# Reshaping a minibinder for an AdoMet activation domain

Our target is an AdoMet activation domain-containing protein from unclassified Betaproteobacteria, possibly just one domain of it: MNLERVRHKARLLIGRERLVAPAFTYRIENDVAAVACTIGPALEQRVAELFRAGERLLALELDALGNERLFCLAKRALAAIERETRRRGQHVGDERYPGDPGIGIEEQPRVLEMANAAAKGIRSTPGGMLSPVKSMSFVVPLGTTLAKSRGGPCRRCPSRERCASAKR

Our starting point is this 66-residue minibinder: MSKEEAKKIVKKAKEIFKERGIVQSNAYVIDQALKNIENTEDAKEILKALLSYGPKEEIEELLKKL

A model of the two together, with the target as the first chain:
């Protein structure tokens, strides 16, 4: 089977079945923005269905496209924050994800609460997980002298080596 | 190779993706894949598909064990 044909079929499924419902929210407080993003639960549910149907390559390709859409959404959230903070002469620093060095996973509920993630259907589950599965939360520092590392959220995307967006 | 041995090798992919992307999402998709392995060829198919996620070298090492 040609992987490019499988990838094309996965893209068609996303559109035809409306598997991506992008939503983000953020809140700026002092010199920090808390962010939460999701593409909703439909794509991950369809991936499980495809595995049960024996469509393993399609399931994995659909999952990979979901990751791309989620990380692209995080970039859009950051762009929105940058537009808001530009009026104050501030720049957006690097993302800090709960579970990274310097910000423990136990901070995730506070990040979600600050961002009002519940308004977009994003919640914390036991073990430091998010629901829907295709969701993320993070904080970014704001400041007048901050510099941003290249790549942004795309640095963490499992599909980054093949994603045109990740190469910017 | 037994079904259970093949599943153990695919499960190691969770550790490979521990530091990439969204750990919960990687664990979820690998768990869904594991539920649908019936033989060694299924495990090979899944790992080959994961090569497109990167990192390729670590996944190729797992493939050698199958």
């Amino acid at each position: 089977m040609n992987l490019e044909r499988v990838r094309h079929k996965a893209r068609l499924l996303i559109g035809r079945e409306r598997l991506v419902a992008p939503a983000f929210t953020y809140r700026i407080e002092n010199d920090v923005a808390a962010v939460a993003c999701t593409i909703g639960p439909a794509l991950e549910q369809r991936v499980a269905e495809l595995f049960r149907a024996g469509e393993r390559l399609l399931a994995l390709e659909l999952d990979a496209l979901g990751n791309e859409r989620l990380f692209c959404l995080a970039k859009r959230a950051l762009a929105a924050i940058e537009r808001e903070t530009r009026r104050r002469g501030q720049h957006v620093g690097d993302e800090r994800y709960p579970g990274d060095p310097g910000i423990g996973i136990e901070e995730q509920p506070r990040v979600l609460e600050m961002a009002n993630a519940a308004a977009k259907g994003i919640r914390s589950t036991p073990g430091g997980m998010l629901s829907p599965v295709k969701s993320m939360s993070f904080v970014v520092p704001l400041g007048t002298t901050l510099a941003k590392s290249r790549g942004g959220p795309c640095r963490r995307c499992p599909s980054r080596e093949r994603c045109a967006s990740a190469k910017r | 190779m037994s079904k259970e041995e093949a599943k153990k090798i695919v499960k190691k992919a969770k550790e490979i993706f521990k530091e990439r992307g969204i750990v919960q999402s990687n664990a979820y998709v690998i768990d869904q894949a594991l539920k649908n392995i019936e033989n060694t060829e299924d495990a090979k198919e899944i790992l080959k598909a994961l090569l497109s996620y990167g990192p390729k070298e670590e996944i190729e090492e797992l493939l050698k064990k199958l």

Let's look at the site. The target offers a hydrophobic patch, Phe51, Leu57 and Leu60, with Arg56 beside it and polar Asp63 further along. Nearby lie its Met129, Val133 and Lys134, and a stretch from Arg156 to Arg162. The binder meets these mainly with its second and third helices.

Every structure and binding effect we discuss is predicted by computation, not measured at the bench. Each mutant is built on the best design so far and compared with it.

## 1. Position 32

We begin with glutamine 32 to lysine. This second-helix glutamine lies against the target's Ala48 and Phe51. The mutation is predicted to destabilize the complex severely, and no reliable binding arrangement emerges. Perhaps lysine's compact charge sits poorly on that nonpolar surface.

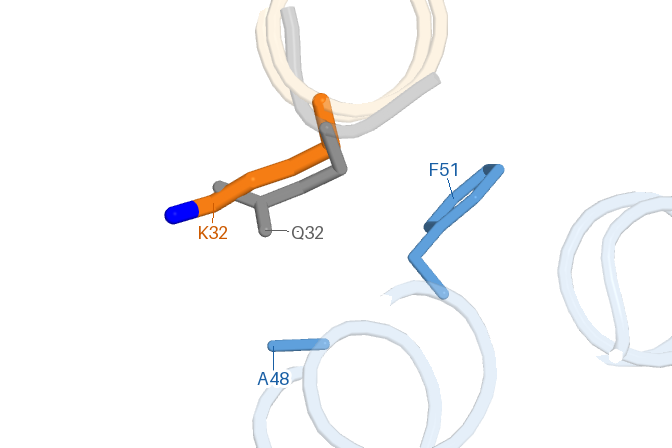
Glutamine 32 to lysine near Ala48 and Phe51, with the old side chain gray, the new one orange and target residues blue. Here and below, any dashes link polar atoms that lie close in one sampled model; some don't hold up in repeat predictions, and the text doesn't count them.

## 2. Positions 26, 45 and 46

Next come asparagine 26 to serine, glutamate 45 to aspartate and isoleucine 46 to valine. The asparagine grazes the target's Asn67 and Pro158. The other two rest on its Arg56, the glutamate also forming a salt bridge there and touching Leu57.

The calculation disfavors this mutant. The serine only brushes Pro158, the aspartate keeps just the salt bridge, and the valine hardly reaches Arg56. Shortening all three may cost too much packing.

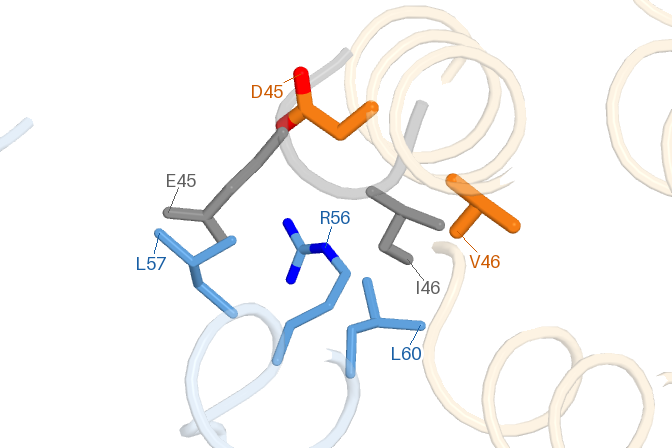
Glutamate 45 to aspartate and isoleucine 46 to valine, with target Arg56, Leu57 and Leu60.

## 3. Positions 36 and 46

Now take asparagine 36 to glycine with isoleucine 46 to valine. The asparagine touches the target's Phe51 and makes a backbone hydrogen bond with Arg56, against which the isoleucine lies.

The pair is computed to be favorable and becomes the best design so far. Both positions keep their Arg56 contacts. Binder Ser52 gains hydrogen bonds to the target's Arg7 and Glu61, while binder Tyr28 loses its hold on Glu44 and Val133. Smaller side chains may let the helices settle differently, but neither mutation can claim the credit alone.

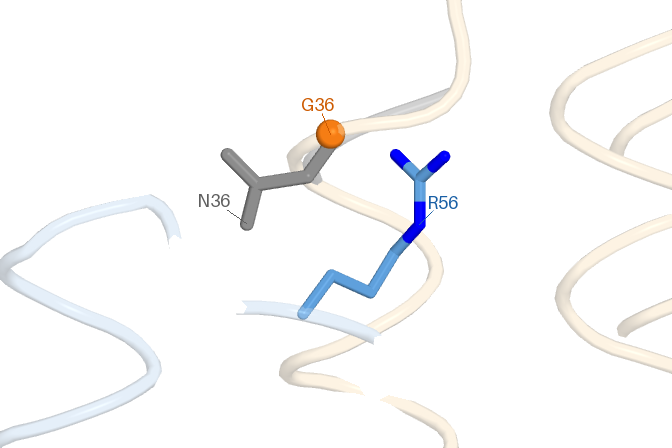
Asparagine 36 to glycine near target Arg56, with the old binder overlaid on the new pose.

## 4. Positions 24, 46 and 53

Consider glutamine 24 to histidine, valine 46 to isoleucine and tyrosine 53 to leucine. The glutamine touches the target's Met129, and the valine its Arg56. The tyrosine lies on the target's Asp63 and Ala64, hydrogen bonding to Asp63 and the Leu60 backbone.

This combination is strongly disfavored by the calculation, which cannot place the binder with confidence. Leucine's side chain cannot make those hydrogen bonds, so it is one suspect.

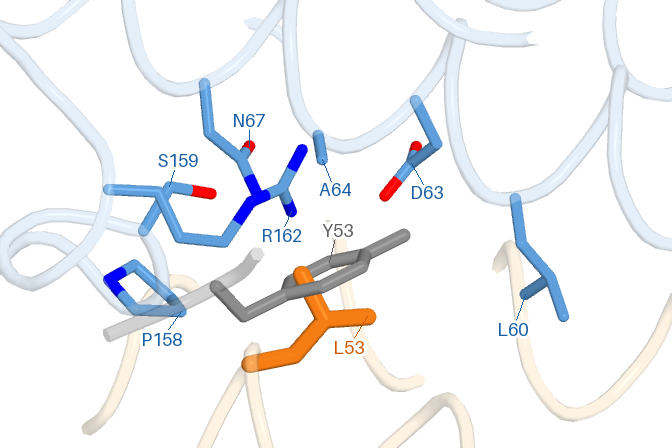
Tyrosine 53 to leucine, with target residues including Leu60, Asp63 and Ala64.

## 5. Position 48

What about lysine 48 to arginine? This third-helix lysine only grazes the target's Leu3. The swap is predicted to destabilize the complex. Arginine has the same charge and the same faint contact, so the interface offers no explanation.

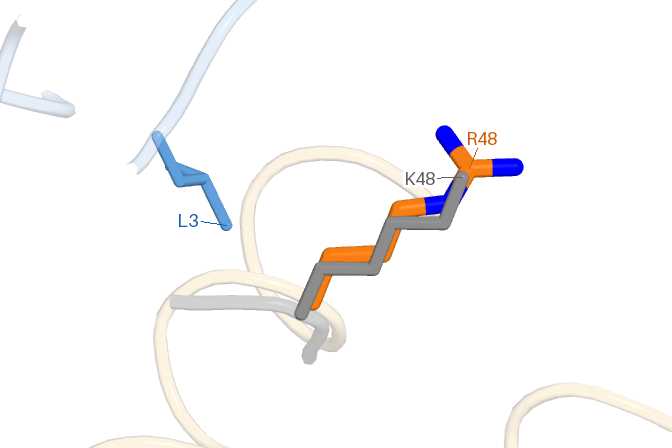
Lysine 48 to arginine beside target Leu3.

## 6. Position 26

Here is asparagine 26 to serine by itself. The asparagine just brushes the target's Asn67. The mutation is computed to be highly unfavorable.

Yet the serine hydrogen bonds to the target's Asp63, Asn67 and Lys134. Elsewhere, binder Asp42 stops packing against Arg56, and binder Ser52 loses Arg7. These shifts don't clearly explain so large a penalty, but notice that new hydrogen bonds guarantee nothing.

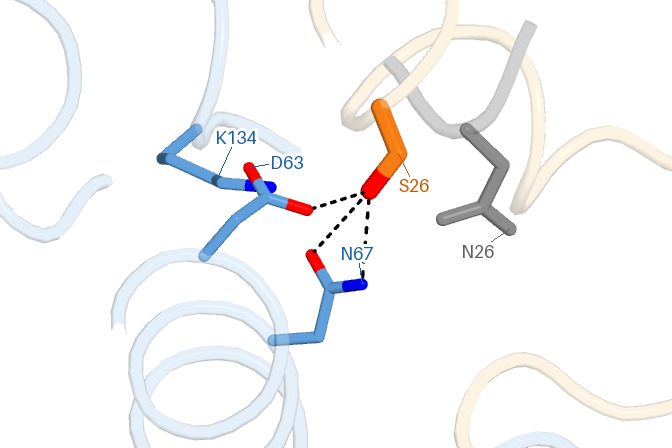
Asparagine 26 to serine among target Asp63, Asn67 and Lys134.

## 7. Position 20

In the first helix we try arginine 20 to lysine. The arginine makes glancing contact with the target's Arg156. The calculation disfavors this heavily. Lysine finds no lasting partner, and binder Ser52 loses its bond to the target's Arg7. Such modest changes leave the size of the effect unexplained.

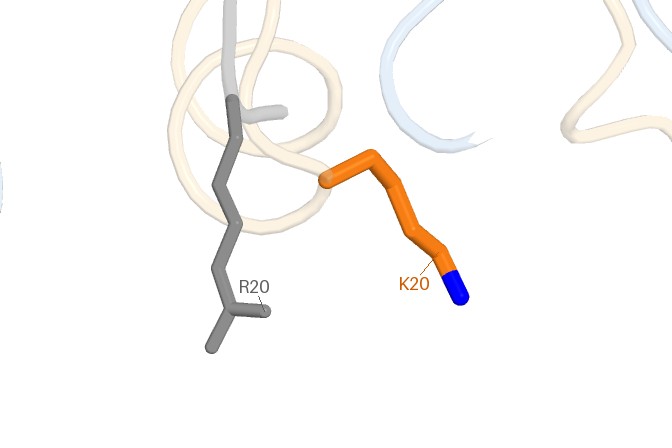
Arginine 20 to lysine, with the old binder overlaid on the new pose and no target residue near enough to draw.

## 8. Positions 25, 33 and 49

This mutant combines serine 25 to asparagine, alanine 33 to glycine and alanine 49 to methionine. The serine hydrogen bonds to the target's Lys134. Both alanines sit on its Leu60, and the first also on Arg56.

A large destabilization is predicted, with no credible docking. Glycine may loosen the helix, or the larger residues may crowd the interface; we can't separate these.

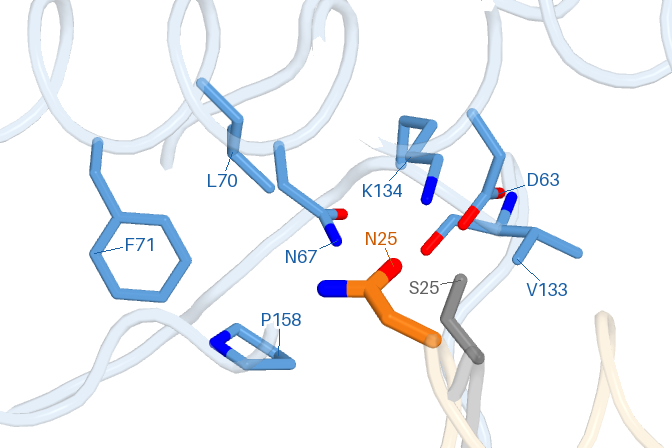
Serine 25 to asparagine, with target residues including Asn67, Val133 and Lys134.

## 9. Positions 23 and 29

Now we have valine 23 to leucine and valine 29 to proline. The first, in a loop, has no consistent target contact. The second nestles against the target's Phe51, Leu60 and Asp63.

The result is computed to be unfavorable. The leucine finds no regular partner either, and the proline retains only Asp63. Proline likely costs hydrophobic packing and strains the helix, though it isn't tested alone.

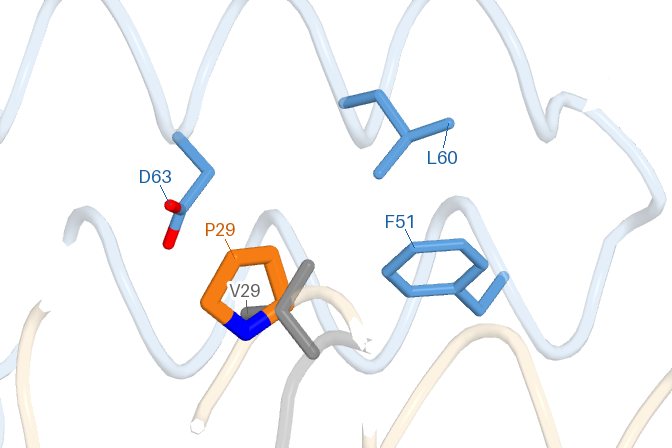
Valine 29 to proline, facing target Phe51, Leu60 and Asp63.

## 10. Position 42

Take aspartate 42 to glutamate. The aspartate lies along the target's Arg56 and forms a salt bridge with it. The calculation is essentially indifferent, so aspartate stays. Glutamate keeps the bridge but not the packing, and binder Glu45 loses its own bridge to Arg56. Either acid seems able to serve here.

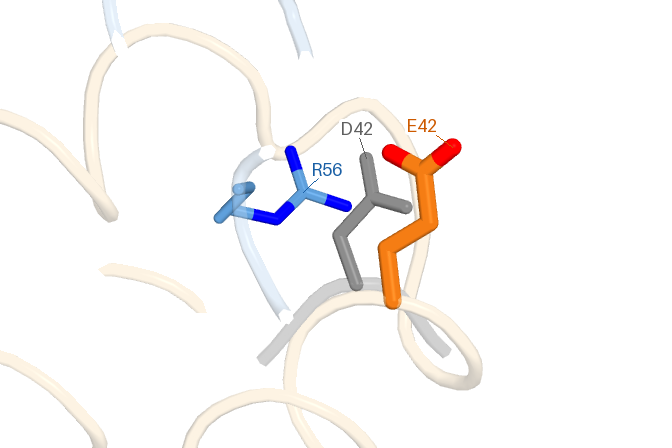
Aspartate 42 to glutamate beside target Arg56.

## 11. Position 45

Next is glutamate 45 to glutamine. The glutamate pairs with the target's Arg56 and touches Leu57. This change is predicted to destabilize the complex.

Glutamine makes a hydrogen bond in place of the salt bridge and leaves Leu57. Binder Ser52 also loses the target's Arg7 and Glu61, although other contacts appear near the start of the second helix. Losing the charge and the Leu57 contact together may be the cost.

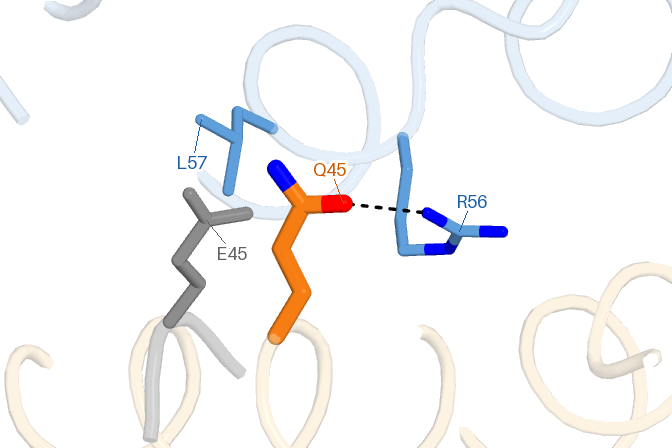
Glutamate 45 to glutamine, with target Arg56 and Leu57.

## 12. Positions 20, 32 and 45

Here we make arginine 20 to alanine, glutamine 32 to arginine and glutamate 45 to aspartate. On the target, the original residues respectively graze Arg156, rest on Phe51, and engage Arg56 and Leu57.

The set is disfavored by the calculation. Alanine has no stable contact, arginine lies on Ala48 and Phe51, and aspartate touches Met1 and Leu57 without the salt bridge. A positive residue at 32 can therefore dock, but which mutation hurts is unclear.

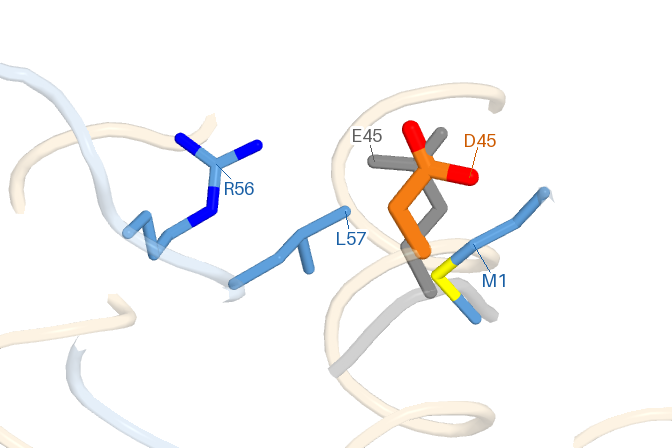
Glutamate 45 to aspartate, with target Met1, Arg56 and Leu57.

## 13. Position 33

Let's try alanine 33 to isoleucine. The alanine tucks against the target's Arg56 and Leu60. The mutation is computed to be very unfavorable.

Isoleucine reaches Phe51 and Leu60, but the binder shifts. Its Glu45, Val46 and Ala49 lose their packing on the target's Leu57, Arg56 and Leu60, respectively. The extra bulk probably pries the third helix away.

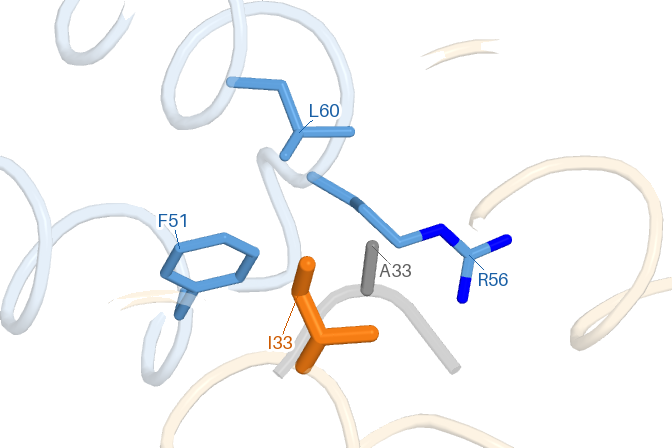
Alanine 33 to isoleucine among target Phe51, Arg56 and Leu60.

## 14. Positions 29, 42 and 45

Now combine valine 29 to alanine, aspartate 42 to glycine and glutamate 45 to aspartate. The valine covers the target's Phe51, Leu60 and Asp63, while both acids form salt bridges with its Arg56.

The calculation strongly disfavors this mutant and finds no dependable binding mode. It plausibly weakens hydrophobic packing and charge pairing at once.

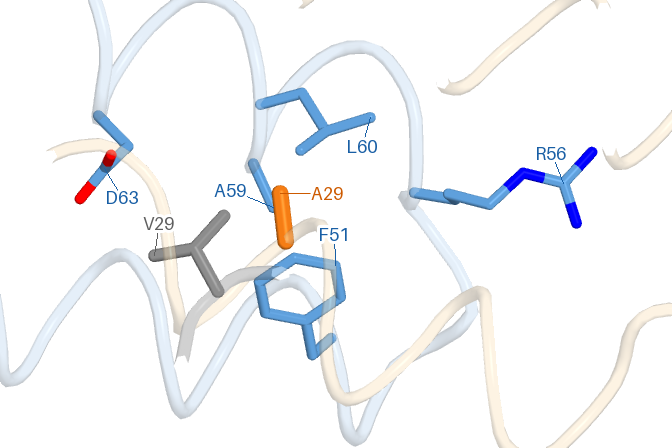
Valine 29 to alanine near target Phe51, Leu60 and Asp63, with the mutant overlaid on the earlier design's pose.

## 15. Positions 26, 45 and 48

We turn to asparagine 26 to serine, glutamate 45 to aspartate and lysine 48 to arginine. The asparagine and lysine skim the target's Asn67 and Leu3, respectively, and the glutamate engages its Arg56 and Leu57.

Together they are predicted to stabilize the complex, and we carry all three forward. The serine has no persistent contact, the aspartate touches Met1 and Leu57 without bridging to Arg56, and the arginine still skims Leu3. Remember that the serine and arginine were each disfavored alone. Context seems to matter, in a way these contacts don't explain.

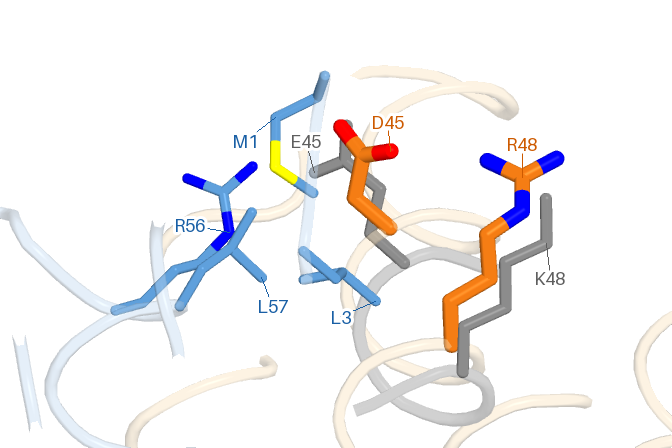
Glutamate 45 to aspartate and lysine 48 to arginine, with target Met1, Leu3, Arg56 and Leu57.

## 16. Position 23

Consider valine 23 to leucine on its own. In the best design so far, this loop valine touches the target's Asn67 and Phe71. The calculation favors the mutation, and we keep it.

Leucine lies against Asn67, Leu70 and Lys134. Binder Ala33 gains the target's Phe51, and binder Val46 gains Leu60 as Val29 loses it. Leucine's longer reach probably fills this spot better. It made no such contacts in mutant 9, with proline at 29 and a different background.

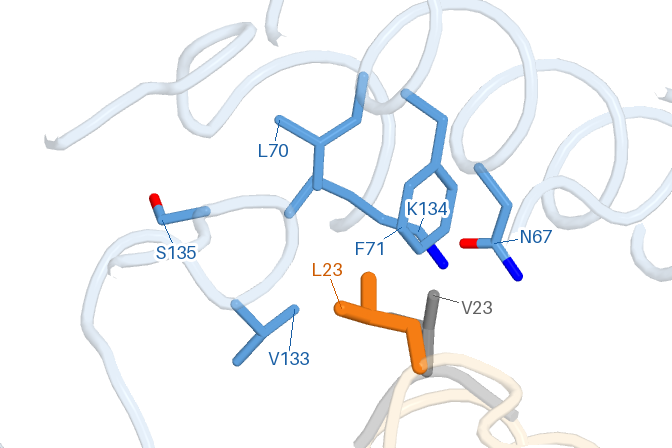
Valine 23 to leucine, with target residues including Asn67, Leu70 and Lys134.

## 17. Positions 21, 32 and 45

Next come glycine 21 to glutamine, glutamine 32 to alanine and aspartate 45 to valine. The glycine's backbone hydrogen bonds to the target's Arg156, while the other two touch its Phe51 and Leu57, respectively.

This mutant is predicted to destabilize the complex greatly. Phe51 and Leu57 stay in contact, but the new glutamine moves onto the target's Tyr97, and binder Leu23 loses its previous packing. A rearranged loop may be responsible.

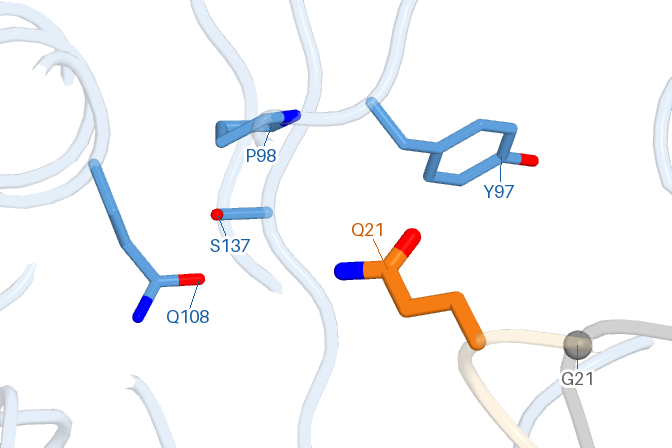
Glycine 21 to glutamine near target Tyr97 and Pro98, with the old binder overlaid on the new pose.

## 18. Positions 32, 48 and 50

Here are glutamine 32 to serine, arginine 48 to lysine and leucine 50 to isoleucine. The glutamine rests on the target's Phe51; the others barely reach its Leu3 and Leu60, respectively.

The combination is computed to be strongly unfavorable. Serine and lysine keep similar contacts, and isoleucine settles on Leu60. However, binder Val46 leaves Leu60, and binder Leu23 trades the target's Leu70 and Lys134 for Phe71. That reshuffling may be the cost, though we can't assign it to one mutation.

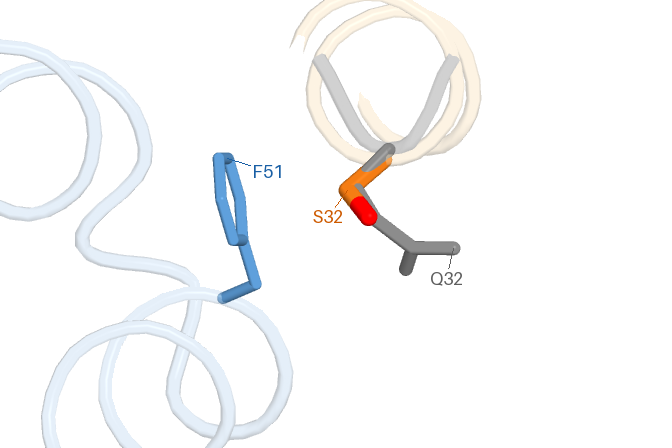
Glutamine 32 to serine beside target Phe51.

## 19. Positions 24, 28 and 46

Now take glutamine 24 to glutamate, tyrosine 28 to histidine and valine 46 to histidine. The first two lean on the target's Met129, and the valine on its Arg56 and Leu60.

The calculation disfavors this by a wide margin and yields no trustworthy complex. More polar side chains may suit these packing sites poorly, but their separate effects are unknown.

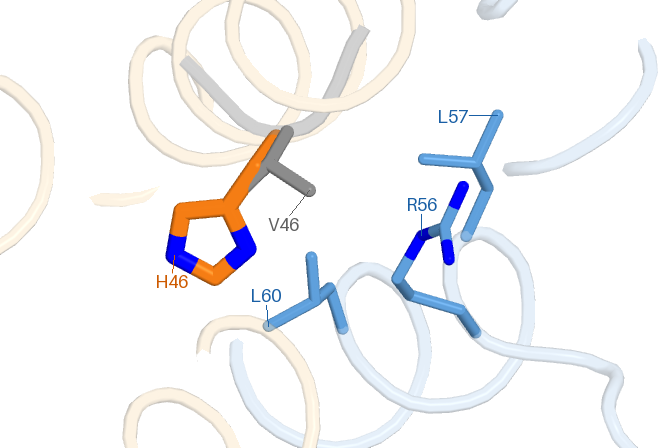
Valine 46 to histidine near target Arg56, Leu57 and Leu60, with the mutant overlaid on the earlier design's pose.

## What this target wants

The best design overall is mutant 16: MSKEEAKKIVKKAKEIFKERGILQSSAYVIDQALKGIENTEDAKDVLRALLSYGPKEEIEELLKKL

It carries Leu23, Ser26, Gly36, Asp45, Val46 and Arg48. Its interface is confidently modelled, and the calculation favors it far above the start.

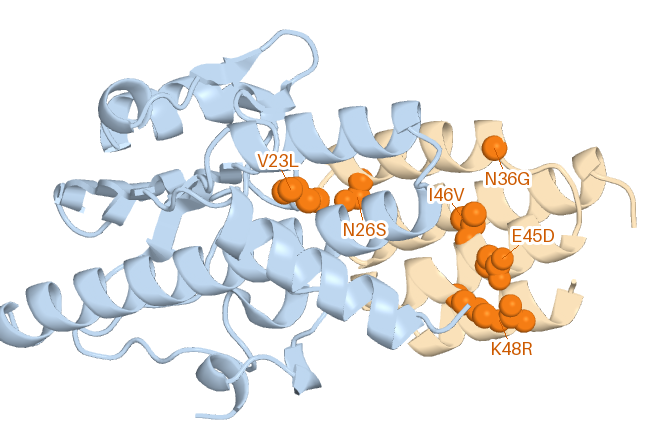
The final complex, with the target pale blue, the binder pale orange and the side chains that differ from the start as orange spheres.

So what do the predictions favor? At the center, they favor compact nonpolar residues, the binder's Val29, Ala33, Val46 and Ala49, over the target's Phe51 and Leu60, with Gln32 alongside. Around the target's Arg56, they favor an acid at binder position 42, and retain the backbone bond from Gly36 and an acid at 45, which need not form a salt bridge.

In the binder's loop, leucine is preferred at 23, against the target's Asn67, Leu70 and Lys134, while Gly21 bonds to Arg156. Polar anchors complete the modelled interface: binder Ser25 to Lys134, Ser52 to Glu61, and Tyr53 to Asp63 and the Leu60 backbone. Binder Ser26 bonds to Asp63 and Asn67 in the final model, though it was favored only in combination.

The predictions argue against bulk at binder position 33 and lysine at 20 or 32, and less directly against disturbing Gly21, Val29 or Tyr53. They also suggest judging each mutation in its context, since one disfavored alone can belong to a favored combination.